Substitutions in a minibinder against heat shock factor binding protein 1

Target, heat shock factor binding protein 1 from Rhabditomorpha: MSAGEIKGTETVNLQDQAGANELSTLIQGVLSQTQERFQSLSDQILRRIDEMTKRIDALEKNITELMSENIDQNQP

Starting binder: MSPSSRRRRRRIRREPRRSISRLFEAFADFLSSNLRLFRSIRRSARGSLSSSERRQLDLAIAILSRFLSETHDLAREVLAAI

This is the structural model for those sequences.
């Protein structure tokens, strides 16, 4: 043991470090997955919202074109 | 589970609220499953956890609990806005 004390906010003995390694690995894996899944959730929701925005934009263009066609037909 | 993934992409036009709701449900299920696991570990291993292990597990439970609560609130607000 080159260091009798582990740097951090609290002191732990070597046995606690060895026993905590397996639980710590599980916890770190779950928290990492949580972060990744939340980012994926956020990206997919933003994509769905963007698709809705594109549908609204297309409808606005269709309405604009319809109004232009009506104006053209009313001006012989 | 492959069929469910394929169906999800094909249904995007029909029910955007339902599609988004399923995304929130999947994330909440992930959180809940791991929260139950960590609470089970804390219960079954009481007394045999070191102070460091207990602190890490309690922190993880608090983080997952906060994510689950915030996910529920966010789902409600997003689905109400669309």
């Amino acid at each position: 043991m080159s260091a009798g004390e582990i740097k951090g906010t609290e002191t732990v003995n070597l046995q606690d470090q060895a026993g905590a390694n397996e639980l710590s690995t599980l916890i770190q894996g779950v928290l990492s997955q949580t972060q990744e899944r939340f980012q994926s959730l956020s990206d997919q929701i933003l994509r769905r919202i963007d698709e809705m925005t594109k549908r609204i934009d297309a409808l606005e263009k269709n309405i604009t074109e319809l109004m232009s066609e009506n104006i053209d037909q009313n001006q012989p | 589970m492959s069929p469910s993934s394929r169906r999800r992409r094909r249904r995007i036009r029909r029910e955007p609220r339902r599609s988004i709701s399923r995304l929130f449900e999947a994330f909440a299920d992930f959180l809940s499953s791991n929260l139950r696991l960590f609470r089970s570990i804390r219960r079954s291993a009481r007394g045999s956890l070191s102070s460091s292990e207990r602190r890490q597990l309690d922190l993880a439970i608090a983080i997952l609990s906060r994510f689950l609560s915030e996910t529920h609130d966010l789902a409600r607000e997003v689905l109400a806005a669309i």

All structures and binding outcomes here are computer predictions, not measurements.

1. Problem: Phe38, in the binder's first helix, rests against target Leu26, Ile27 and Val30. What does p.Phe38Ser do? Solution: Predicted binding is far weaker, and the model cannot place the binder reliably. Small, polar serine probably leaves this hydrophobic patch uncovered. The starting binder remains the working design.

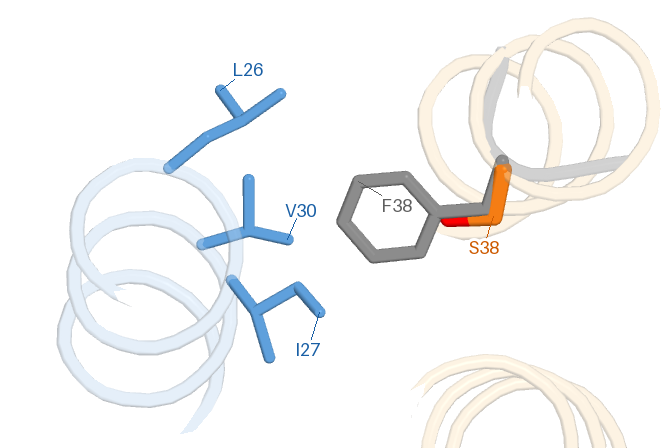
The p.Phe38Ser variant overlaid on the earlier pose, with the old side chain gray, the new one orange, and target Leu26, Ile27 and Val30 blue. Here and below, any dashes link polar atoms that lie close in one sampled model; only those that persist from model to model count as bonds in the text.

2. Problem: Binder Phe27, also in the first helix, touches target Thr34, Arg37, Phe38 and Leu41. How does p.Phe27Leu fare? Solution: The calculation disfavors it. Leucine keeps only Arg37, the pose shifts, and contacts are gained along the first helix but lost along the second. Leucine may be too small to replace the ring.

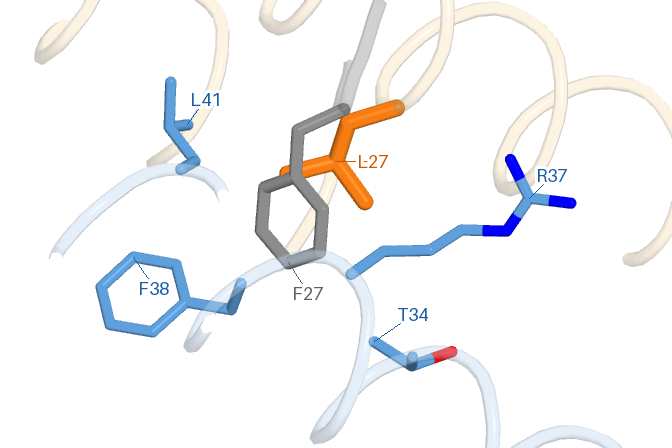
Substitution p.Phe27Leu with target Thr34, Arg37, Phe38 and Leu41.

3. Problem: Leu57, in the binder's second helix, lies against target Ile27. What follows from p.Leu57Met? Solution: It is predicted to be harmless, but brings no gain and is not kept. Methionine meets target Leu23 instead, apparently trading one hydrophobic contact for another.

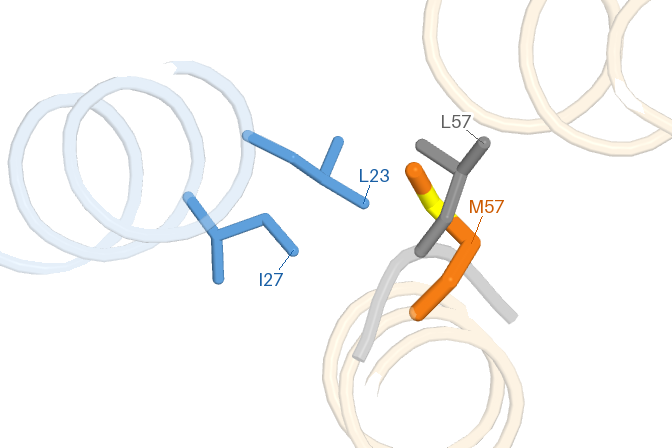
Substitution p.Leu57Met with target Leu23 and Ile27.

4. Problem: Binder Phe30 (first helix) contacts target Gln33, Thr34 and Arg37, while binder Phe67 (second helix) contacts target Thr34 and Phe38. What do p.Phe30Glu and p.Phe67Tyr do together? Solution: Predicted binding hardly changes, so neither is kept. Glu30 retains only Arg37, now with a salt bridge, and Tyr67 keeps both partners. Binder Arg13 and Leu74 reach target Met52 and Phe38, respectively. These gains may offset the lost ring contacts.

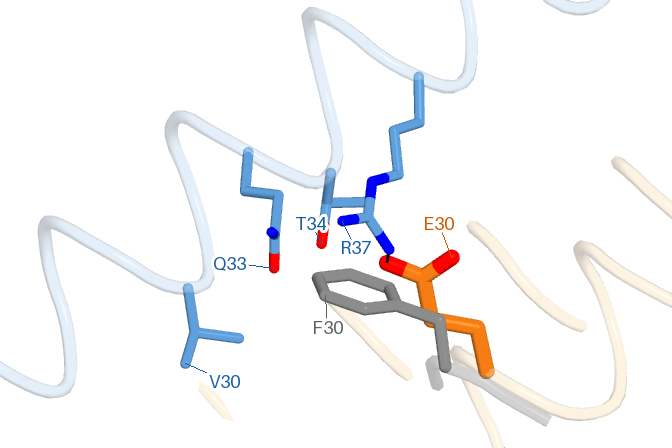
Substitution p.Phe30Glu with target Val30, Gln33, Thr34 and Arg37.

5. Problem: What if p.Phe30His alone replaces the binder's ring beside target Gln33, Thr34 and Arg37? Solution: The variant is about as likely to bind, by the model, and the working design stands. Histidine keeps those partners and hydrogen-bonds to Thr34, while binder Ile63 loses target Leu31. A polar ring seems adequate in these polar surroundings.

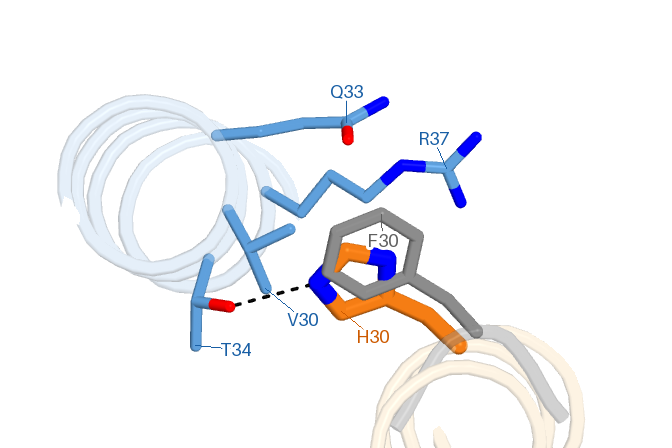
Substitution p.Phe30His with target Val30, Gln33, Thr34 and Arg37.

6. Problem: Binder Ser52, in the second helix, has no lasting target contact. How does p.Ser52Gly fare? Solution: The calculation is indifferent, and serine stays. Glycine finds no steady partner either, suggesting that this side chain contributes little.

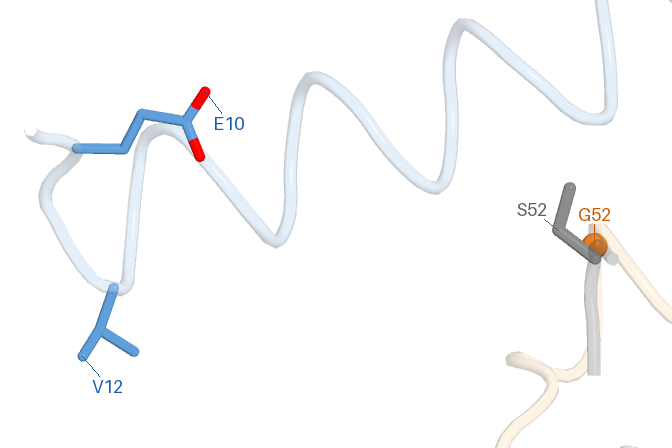
Substitution p.Ser52Gly with target Glu10 and Val12.

7. Problem: Binder Ile12, in the first helix, grazes target Arg55. What does p.Ile12Ser do? Solution: It is predicted to be harmless, though it is not adopted. Serine makes no persistent contact, and there was probably little to lose.

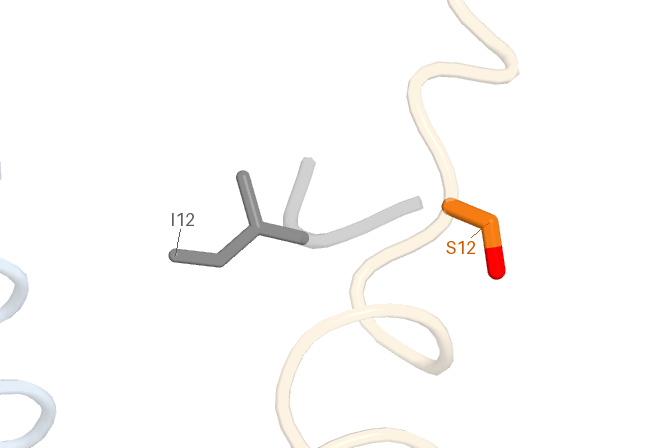
Substitution p.Ile12Ser, with the old binder overlaid on the new pose.

8. Problem: Binder Leu57 touches target Ile27. What happens with the positively charged p.Leu57Arg? Solution: Predicted binding is much the same, and leucine stays. Arginine only brushes target Leu23 and Ile27, the pose moves, and binder Gln56 loses its hydrogen bond to target Ser24. The contacts do not explain why these losses are tolerated.

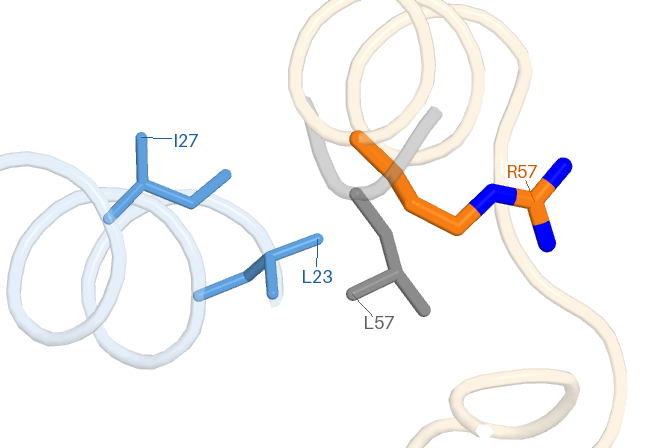
Substitution p.Leu57Arg with target Leu23 and Ile27.

9. Problem: Binder Phe30 meets target Gln33, Thr34 and Arg37, whereas binder Arg55, in the second helix, has no steady partner. What comes of p.Phe30Tyr with p.Arg55Gln? Solution: The pair is neither favored nor disfavored, and is set aside. Tyr30 keeps the ring's contacts and adds hydrogen bonds to target Thr34 and the backbone of Val30 and Thr34. Gln55 remains unengaged. The new bonds may merely replace bonds to water.

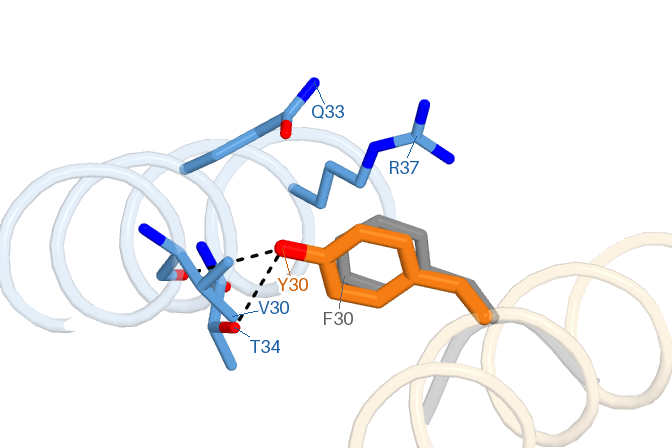
Substitution p.Phe30Tyr with target Val30, Gln33, Thr34 and Arg37, the old binder overlaid on the new pose.

10. Problem: Binder Glu53, in the second helix, touches target Ala20 and Leu23 and hydrogen-bonds to the Ala20 backbone. What does p.Glu53Asp do? Solution: The variant is a comparable predicted binder and is not kept. The shorter aspartate retains only a touch on Ala20, so the hydrogen bond appears dispensable.

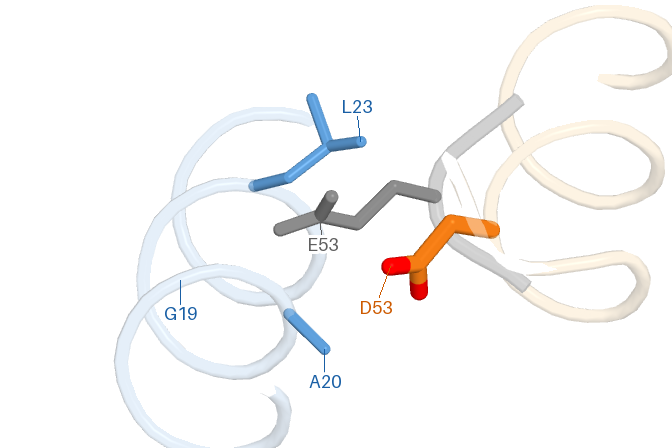
Substitution p.Glu53Asp with target Gly19, Ala20 and Leu23.

11. Problem: Binder Ile12 skims target Arg55, and binder Phe30 lies against target Gln33, Thr34 and Arg37. How do p.Ile12Leu and p.Phe30Val fare together? Solution: They are predicted to be harmful, and no dependable pose emerges. Valine is short, suits helices poorly and lacks the polar groups of the tolerated glutamate, histidine and tyrosine. That makes it a plausible cause, but this trial isolates neither substitution.

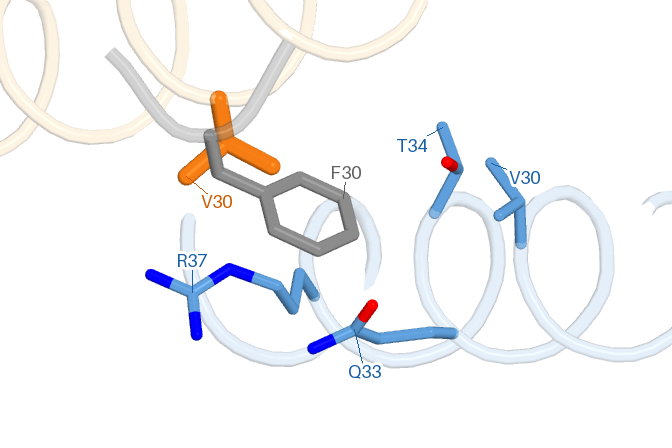
Substitution p.Phe30Val with target Val30, Gln33, Thr34 and Arg37.

12. Problem: In the binder's first helix, Phe27 contacts target Thr34, Arg37, Phe38 and Leu41, and Ile41 just reaches target Leu26. What do p.Phe27Trp and p.Ile41Tyr do? Solution: This variant is less likely to bind, by the model, and its placement is uncertain. Either larger side chain could crowd the interface.

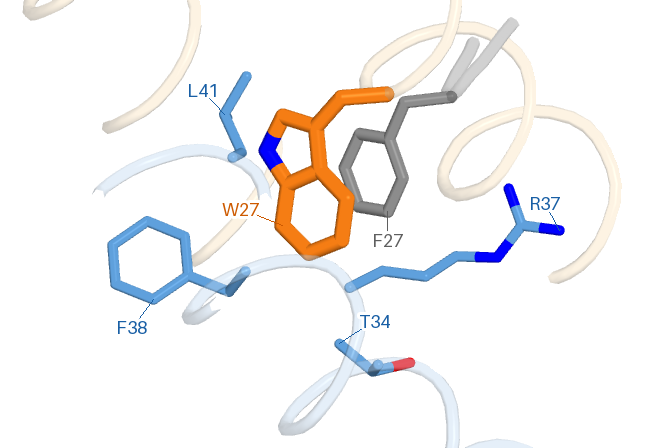
Substitution p.Phe27Trp with target Thr34, Arg37, Phe38 and Leu41.

13. Problem: What if p.Phe27Ile replaces the binder's ring amid target Thr34, Arg37, Phe38 and Leu41? Solution: The result is a poorer predicted binder. Isoleucine loses Thr34 and the pose shifts. Binder Leu23 and Phe30 gain contacts, but Gln56 and Ile82 part from target Ser24 and Met52. As with leucine, hydrophobicity without the flat ring seems insufficient, and Phe27 stays.

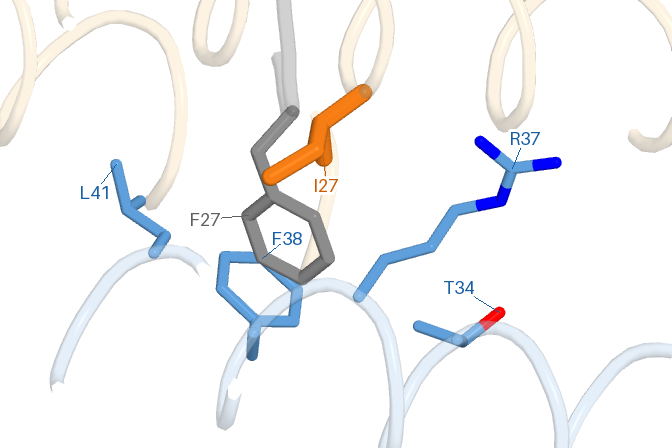
Substitution p.Phe27Ile with target Thr34, Arg37, Phe38 and Leu41.

14. Problem: Binder Arg13, in the first helix, has no consistent target contact. What does the charge reversal p.Arg13Glu do? Solution: Predicted binding is essentially unchanged, and arginine stays. Glutamate also lacks a partner, which probably explains why charge matters little here.

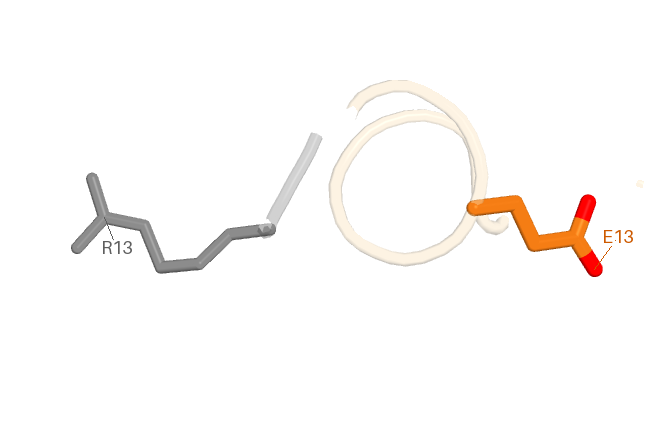
Substitution p.Arg13Glu, with the old binder overlaid on the new pose.

15. Problem: Binder Ile20, in the first helix, sits against target Ile45 and Arg48. How does p.Ile20Glu fare? Solution: It is predicted to be helpful and enters the working design. Glutamate keeps both contacts and forms a salt bridge with Arg48, while binder Leu23 gains target Leu41. Its carbon stem likely preserves packing as its charged tip complements the arginine.

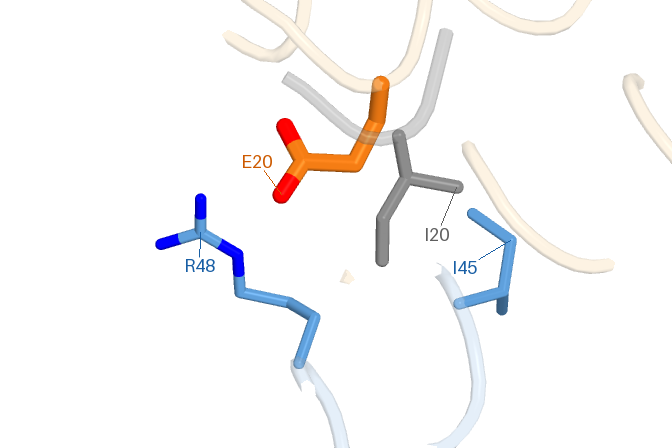
Substitution p.Ile20Glu with target Ile45 and Arg48.

16. Problem: Binder Pro16, in the first helix, initially touches target Met52 but has no steady contact in the current working design. What does p.Pro16Thr do? Solution: Predicted binding is stronger, and threonine is carried forward. It contacts Met52, binder Arg9 gains target Ile56, and binder Ile12 gains target Met52 and Arg55, although the Glu20 salt bridge is lost. Removing proline may let the helix lie more closely along the target.

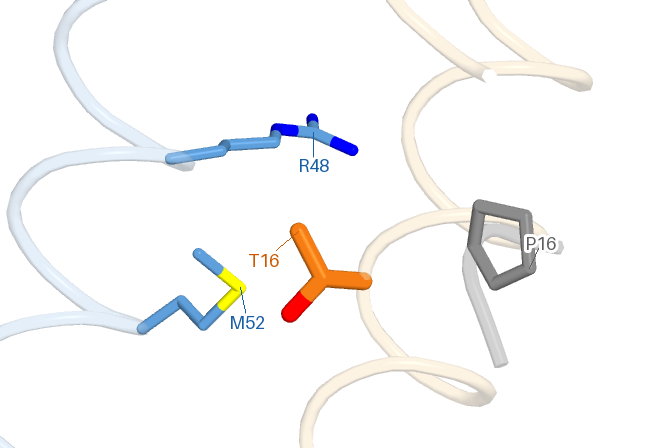
Substitution p.Pro16Thr with target Arg48 and Met52, the old binder overlaid on the new pose.

17. Problem: Binder Ser5 (first helix) lightly touches target Leu59 and Ile63, and binder Gln56 (second helix) hydrogen-bonds to target Ser24. What comes of p.Ser5Gly with p.Gln56Glu? Solution: The calculation favors the pair, and both are kept. Glu56 hydrogen-bonds to target Ser24 and Gln28 and rests against Ser24 and Ile27. Gly5 grazes target Leu59, which binder Met1 now contacts. The added bonding may help, but neither substitution can be credited alone.

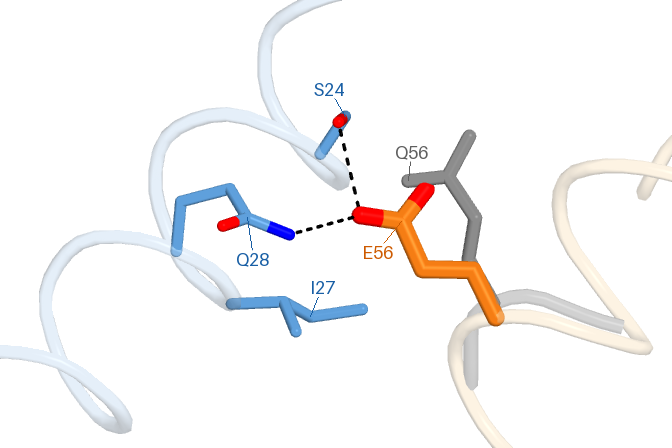
Substitution p.Gln56Glu with target Ser24, Ile27 and Gln28.

The best design carries p.Ser5Gly, p.Pro16Thr, p.Ile20Glu and p.Gln56Glu. It is a far better predicted binder than the start, with a confidently modelled interface.

Final binder: MSPSGRRRRRRIRRETRRSESRLFEAFADFLSSNLRLFRSIRRSARGSLSSSERRELDLAIAILSRFLSETHDLAREVLAAI

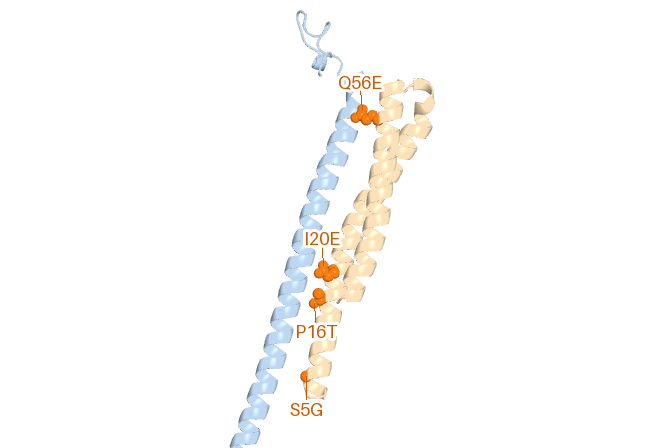
The final complex, with the target pale blue, the binder pale orange and the substituted side chains as orange spheres.

The predictions favor a binder that covers the target's long hydrophobic helical face. Binder Phe38 against target Leu26, Ile27 and Val30, and binder Phe27 against target Thr34, Arg37, Phe38 and Leu41, appear to anchor it. Binder Leu23, Phe24, Ile63, Leu64 and Phe67 add nonpolar contacts, though none is tested alone.

Around this core, the model prefers glutamate at binder position 20, near target Ile45 and Arg48, although its salt bridge does not persist. It also prefers threonine over proline at 16, beside target Met52, and, tested only alongside Gly5, glutamate at 56, facing target Ser24 and Gln28. Binder position 30 accepts a ring or glutamate, and the single substitutions tried at 12, 13, 52, 53 and 57 make little difference in the starting binder. The predictions argue against serine at 38, leucine or isoleucine at 27, and the pairings of Leu12 with Val30 and Trp27 with Tyr41.